A minibinder against a Knr4/Smi1-like protein

Our target is a Knr4/Smi1-like domain-containing protein from Gammaproteobacteria. The site is built mostly from loops and strands, with a hydrophobic patch lying beside a group of acidic residues.

Here is the target: MNKLIEKLKNTDALIRPVTEETINQAEKALNISFSNEYKSYLSTCGVISLESTEIYGLGVKNTSYLSLYKILPEMRDEANFPASSVPISDIGDGHFYLYDNHAKTILIWASPNGGVVKEIKSNLEEFLISLLFG

And here is our starting binder, 63 residues long: ISLRRRAEIRKLAQAQIEGHQRAGLTDGKEIARRVRAWAAAEGYSPEEVEVVEFIIDYFLGVN

Structure prediction before any mutation:
Amino acid sequence: MNKLIEKLKNTDALIRPVTEETINQAEKALNISFSNEYKSYLSTCGVISLESTEIYGLGVKNTSYLSLYKILPEMRDEANFPASSVPISDIGDGHFYLYDNHAKTILIWASPNGGVVKEIKSNLEEFLISLLFG
Amino acid sequence: ISLRRRAEIRKLAQAQIEGHQRAGLTDGKEIARRVRAWAAAEGYSPEEVEVVEFIIDYFLGVN
Repeated sequence: MNKLIEKLKNTDALIRPVTEETINQAEKALNISFSNEYKSYLSTCGVISLESTEIYGLGVKNTSYLSLYKILPEMRDEANFPASSVPISDIGDGHFYLYDNHAKTILIWASPNGGVVKEIKSNLEEFLISLLFG
Repeated sequence: ISLRRRAEIRKLAQAQIEGHQRAGLTDGKEIARRVRAWAAAEGYSPEEVEVVEFIIDYFLGVN
């Protein structure tokens, strides 16, 4: 996440980096295994809020609308939500970007019940840079 | 609630906090009460209030 953090330093972005212990606790509590790339996002950023773009994560209250503890269970109630995925960002119009920790790719999810409608072949850092700074 | 509206509310809530701090308030709980009262007076929906609460938590760390 070095490129991402370097770009964020020049902005008003709100971030809340978390510890490895916090990440491990979240994996257990949410019953998911995070990729090394996603763990790097959480440990360097936690969440990101910049202009109209908001990236879900940790480091905020568990009840916050940006917390994985709130959004991930809500999305898992939808049929066929990918078990290895976490939401990245609300696109609008009921669509979300997801990151799949197993496939290590970006998905577009159509809530409610539309399922995965697209896969974007990108690593997480490049995708986040594109989303935030495009 | 639109993504642009969320961004607007975040900026307004932060400005409320900063305004109280510039006015000399140092008690985070009191600033939080005033920002919540402002949101209520503005007539924010529950969804909009969640955005305000994120900002209160981020900058002040209080309930």

Every structure and binding outcome here is a computational estimate, and none has been measured.

At the start, the binder's helix 1 offers R6, R10 and K11, which form salt bridges with target D90, E54 and E51, respectively. Helix 3 sets F54, Y58 and F59 around target L14, with V51 against target Y65. We compare each mutant with the incumbent, the best design so far.

1. We begin with Y58D in helix 3, and the modelled interface deteriorates. The tyrosine rests against target L14 and R16 and hydrogen-bonds to R16 and the I15 backbone. With aspartate, the binder cannot be placed reliably, perhaps because a short, charged side chain cannot cover the surface the ring does.

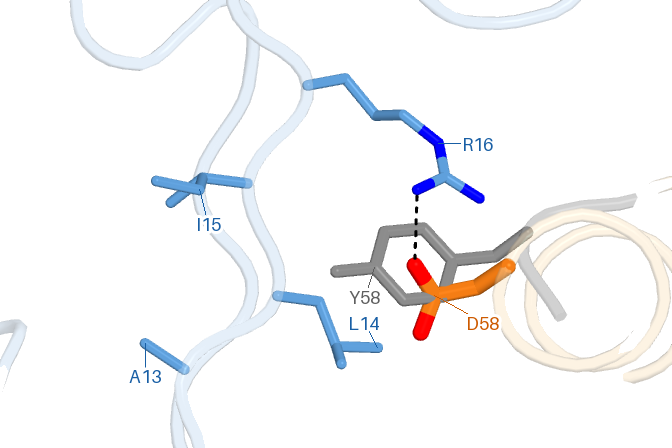
Y58D beside target A13, L14, I15 and R16, with the old side chain gray, the new one orange and target residues blue. These views use one predicted model apiece and draw its polar contacts as dashes; some don't hold up in repeat predictions, and the text doesn't count them.

2. Next we pair R6H with E50W, and the predicted effect is negative. In the incumbent, R6 touches target Y65 and pairs with D90, while binder E50 pairs with target K70. The mutant has no dependable binding geometry, and we cannot tell which substitution is responsible.

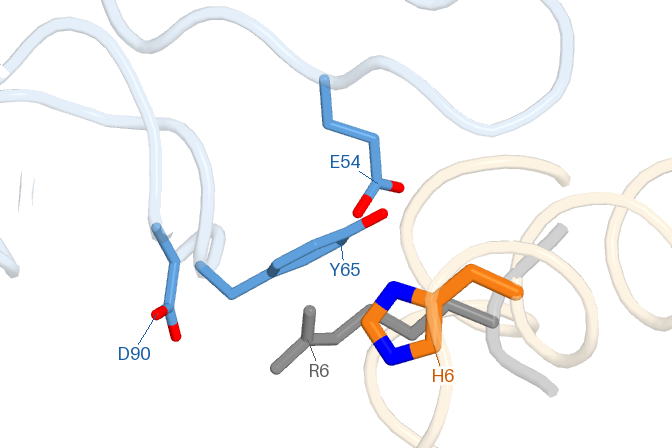
R6H with target E54, Y65 and D90.

3. Now take E50N alone: the modelled interface improves greatly. The salt bridge to target K70 goes, but asparagine hydrogen-bonds to the backbone of target T63 and Y65 and nestles against S64 and Y65. Binder R6 also gains a salt bridge to target E54. An amide can both donate and accept hydrogen bonds, which probably suits this loop's backbone. We carry N50 forward.

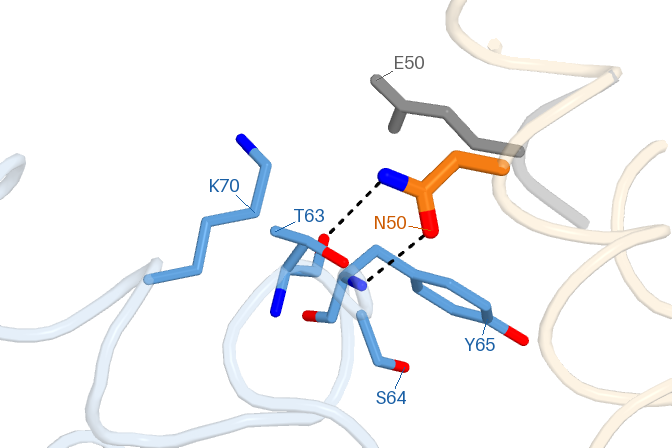
E50N with target T63, S64, Y65 and K70.

4. I1M, at the binder's N-terminus, is expected to enhance affinity. Neither side chain makes lasting contact with the target, and binder A7 loses its contact with target S52, so the contacts do not explain the gain. M1 joins the incumbent.

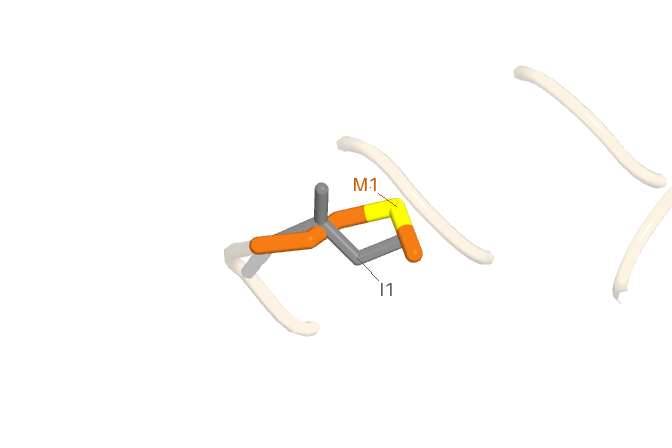
I1M, with no target residue near enough to draw.

5. With Q21R in helix 1, the modelled interface is essentially unchanged. Neither residue engages the target consistently, so the added charge presumably finds no partner. We keep Q21.

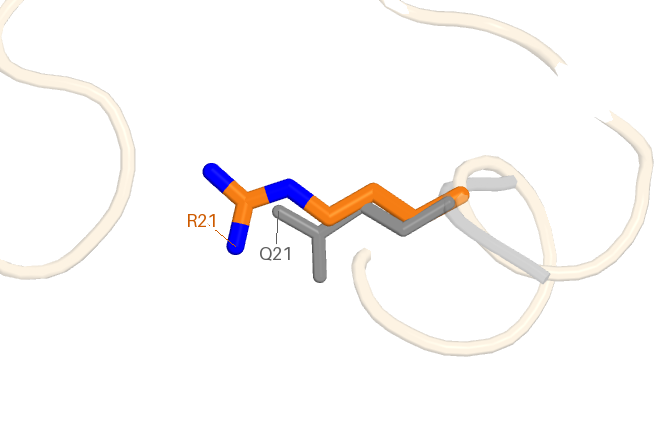
Q21R, with no target residue close enough to show.

6. This mutant combines L3K and E8Q in helix 1 with D27S in a loop, and the predicted effect is positive. Leucine lay against target D90 and G92, whereas lysine only grazes S52, D90 and I91. Binder positions 8 and 27 make no stable contact, but R6 now leans on target E54, and A7 returns to target S52. Removing acids and adding a base may suit this acidic region, though no single substitution can take the credit. We keep all three.

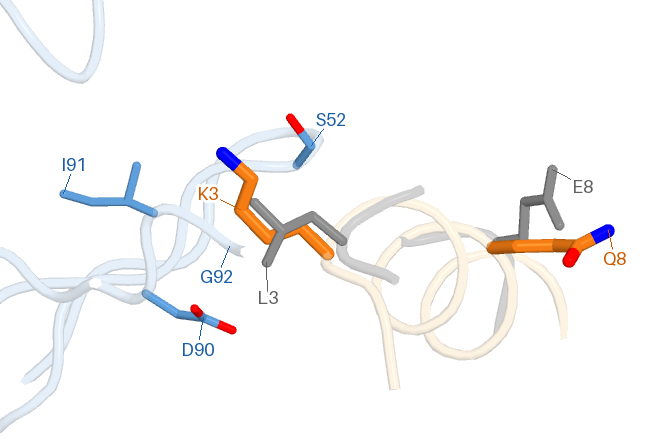
L3K and E8Q with target S52, D90, I91 and G92.

7. What about K3Y? The modelled interface deteriorates sharply. Tyrosine makes fuller contact than lysine with target S52, D90 and I91, and hydrogen-bonds to the backbone of D90, I91 and G92. But binder R6 loses its salt bridge to target D90 and its packing against E54, and binder A7 leaves target S52. The ring seems to win its contacts at the expense of more valuable ones.

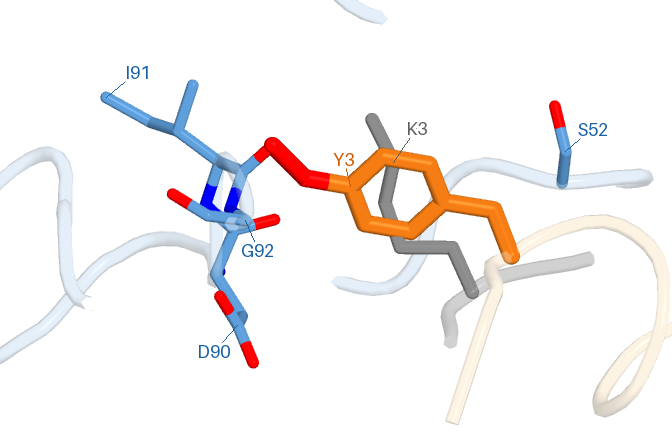
K3Y with target S52, D90, I91 and G92.

8. R4E and F54Y together are expected to enhance affinity. In helix 1, E4 brushes target S52, where arginine had no lasting contact. In helix 3, Y54 keeps the ring's contacts with target L14, S49, V60, Y65 and L66 and adds a hydrogen bond to S49. Binder R10 trades its own hydrogen bond to that serine for packing, and Y58 loses packing against target I15. A hydroxyl plausibly suits the polar edge of this patch, but neither substitution is tested alone. Both go forward.

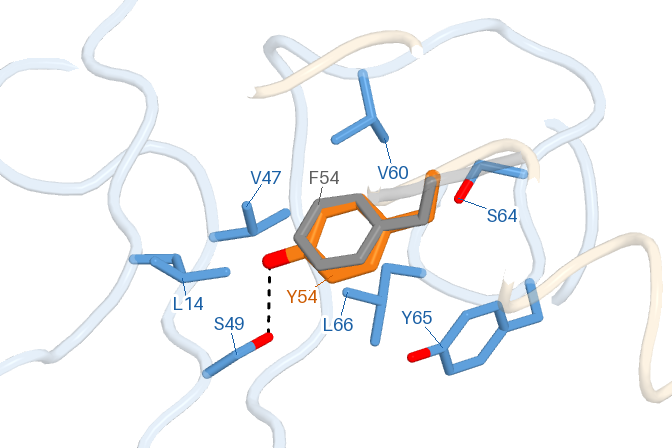
F54Y among target L14, V47, S49, V60, S64, Y65 and L66.

9. For R10H, V51F and D57Q together, the predicted effect is strongly negative. In the incumbent, R10 pairs with target E54 and hydrogen-bonds to the E51 backbone, while binder V51 and D57 touch target Y65 and K61, respectively. The mutant's placement is uncertain, so we cannot say which interaction fails.

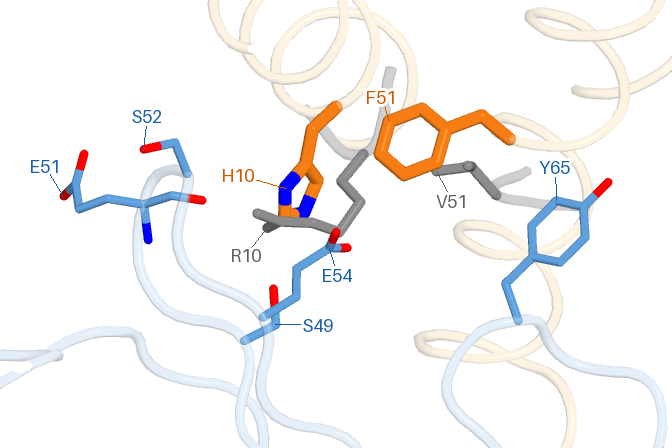
R10H and V51F with target S49, E51, S52, E54 and Y65.

10. A7T, in helix 1, is expected to reduce affinity. Alanine sits against target S52, while threonine instead contacts target E51 and hydrogen-bonds to its backbone. Beta-branched residues tend to fit helices less well, and that cost may outweigh the new bond.

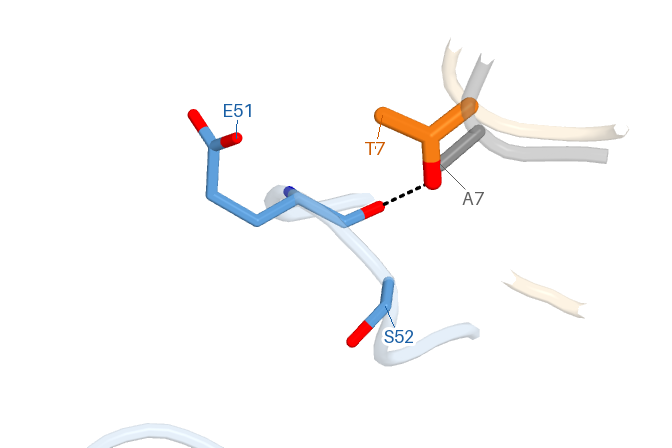
A7T with target E51 and S52.

11. When we make Y54I and Y58M, the modelled interface deteriorates severely. These substitutions remove two rings that meet target L14, along with the hydroxyl available to target S49, and no trustworthy arrangement emerges. Hydrophobicity alone is apparently not enough for this pair of positions.

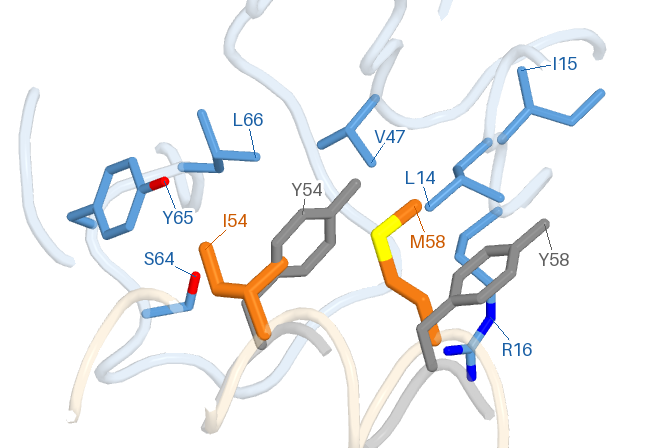
Y54I and Y58M with target L14, I15, R16, V47, S64, Y65 and L66.

12. R6L with R10Q has a strongly negative predicted effect. In the incumbent, both arginines form salt bridges with target E54, and R6 also reaches target D90. Leucine and glutamine are shorter and uncharged, which may be why the binder finds no clear position.

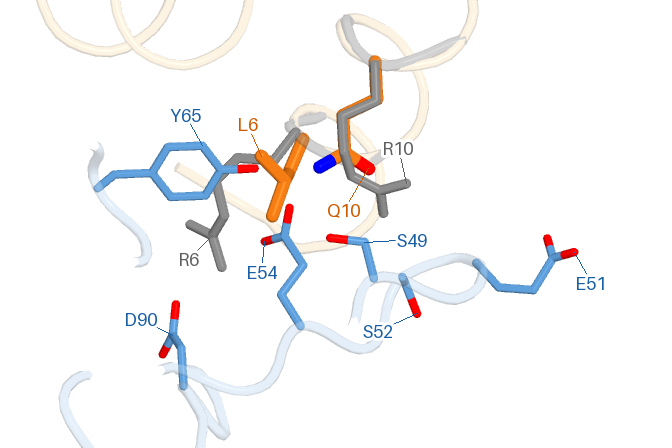
R10Q and R6L, laid onto the earlier design's pose, with target S49, E51, S52, E54, Y65 and D90.

13. Combining R6L, R10L and N50Q is expected to reduce affinity greatly. Again the binder cannot be positioned with confidence. Leucines cannot replace the salt bridges, and glutamine may overreach the target backbone that N50 engages, though we cannot separate those effects.

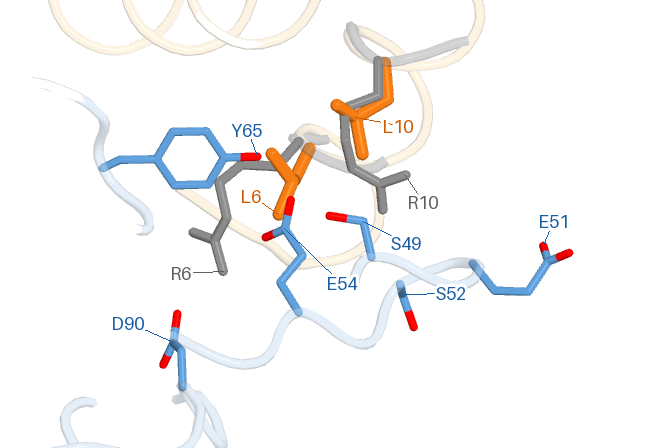
R10L and R6L, laid onto the earlier design's pose, with target S49, E51, S52, E54, Y65 and D90.

14. Here is R10T by itself, and the modelled interface deteriorates drastically. Arginine spans target S49, the E51 backbone and the E54 carboxylate, while threonine leaves no reliable complex to inspect. This isolates position 10, and suggests that it needs reach, positive charge or both.

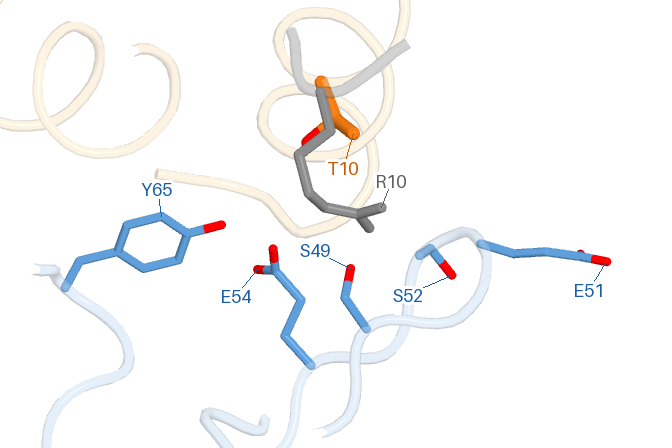
R10T with target S49, E51, S52, E54 and Y65.

15. For Y58R, the predicted effect is strongly negative. The incumbent's ring lies across target L14 and R16, and with arginine the docking becomes uncertain. Repulsion from R16 could contribute, but aspartate also fared poorly here, so losing the ring is the likelier common cause.

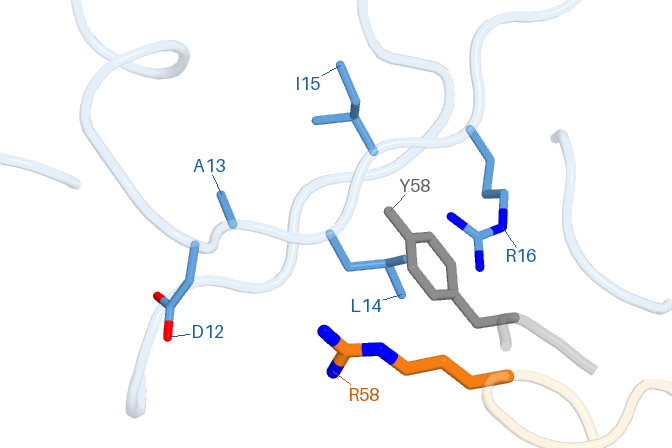
Y58R with target D12, A13, L14, I15 and R16.

16. V51L, in helix 3, is expected to reduce affinity substantially. Leucine still touches target Y65, and binder K3 gains a hydrogen bond to the target D90 backbone. However, binder R6 loses its salt bridge to D90 and its packing against target E54, and N50 loses its bond to the target T63 backbone. A little extra bulk appears to disturb the neighbouring interactions.

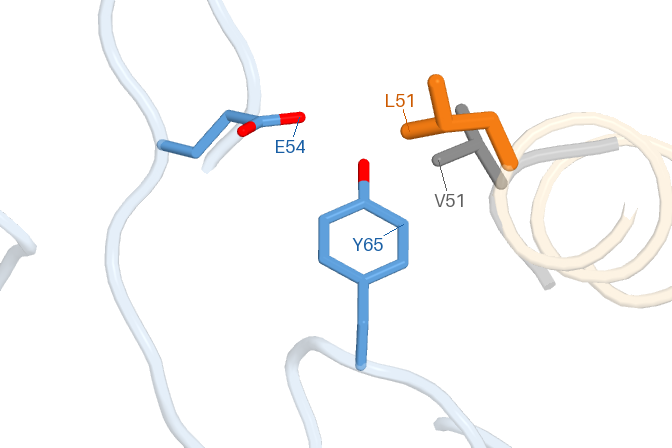
V51L with target E54 and Y65.

17. With A7N, the predicted effect is about neutral. Asparagine keeps alanine's contact with target S52 and adds one with E51, so size alone is unlikely to explain threonine's result. The incumbent retains A7.

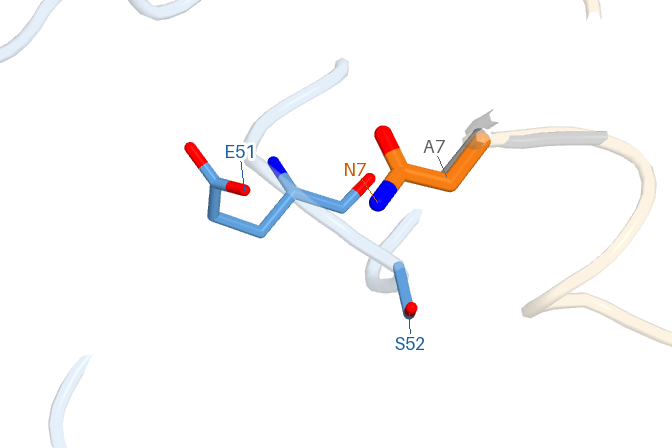
A7N with target E51 and S52.

Our best design is therefore mutant 8, carrying I1M, L3K, R4E, E8Q, D27S, E50N and F54Y. Its interface is confidently predicted and is modelled as far better than the starting one.

Its sequence is: MSKERRAQIRKLAQAQIEGHQRAGLTSGKEIARRVRAWAAAEGYSPEEVNVVEYIIDYFLGVN

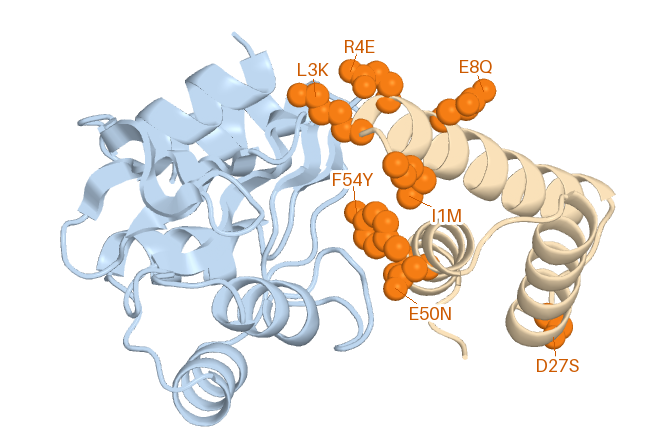
The final complex, with the target pale blue, the binder pale orange and side chains that differ from the start as orange spheres.

So what does this target want? On binder helix 1, the predictions favor arginines at 6 and 10, facing the target's acidic E54 and D90, with the cleanest evidence at 10. Position 7 accepts alanine or asparagine. On helix 3, they favor asparagine at 50 for the target's loop backbone, a compact valine at 51 against target Y65, and aromatic rings at 54 and 58 around target L14, both tyrosines in our best design. Binder K11, D57 and F59 also make contact, but none is tested alone.

The predictions argue against removing those arginines or rings, placing a charge at 58, or using tyrosine at 3, threonine at 7 or leucine at 51. Above all, they favor preserving the existing network of interactions over adding contacts that disturb it.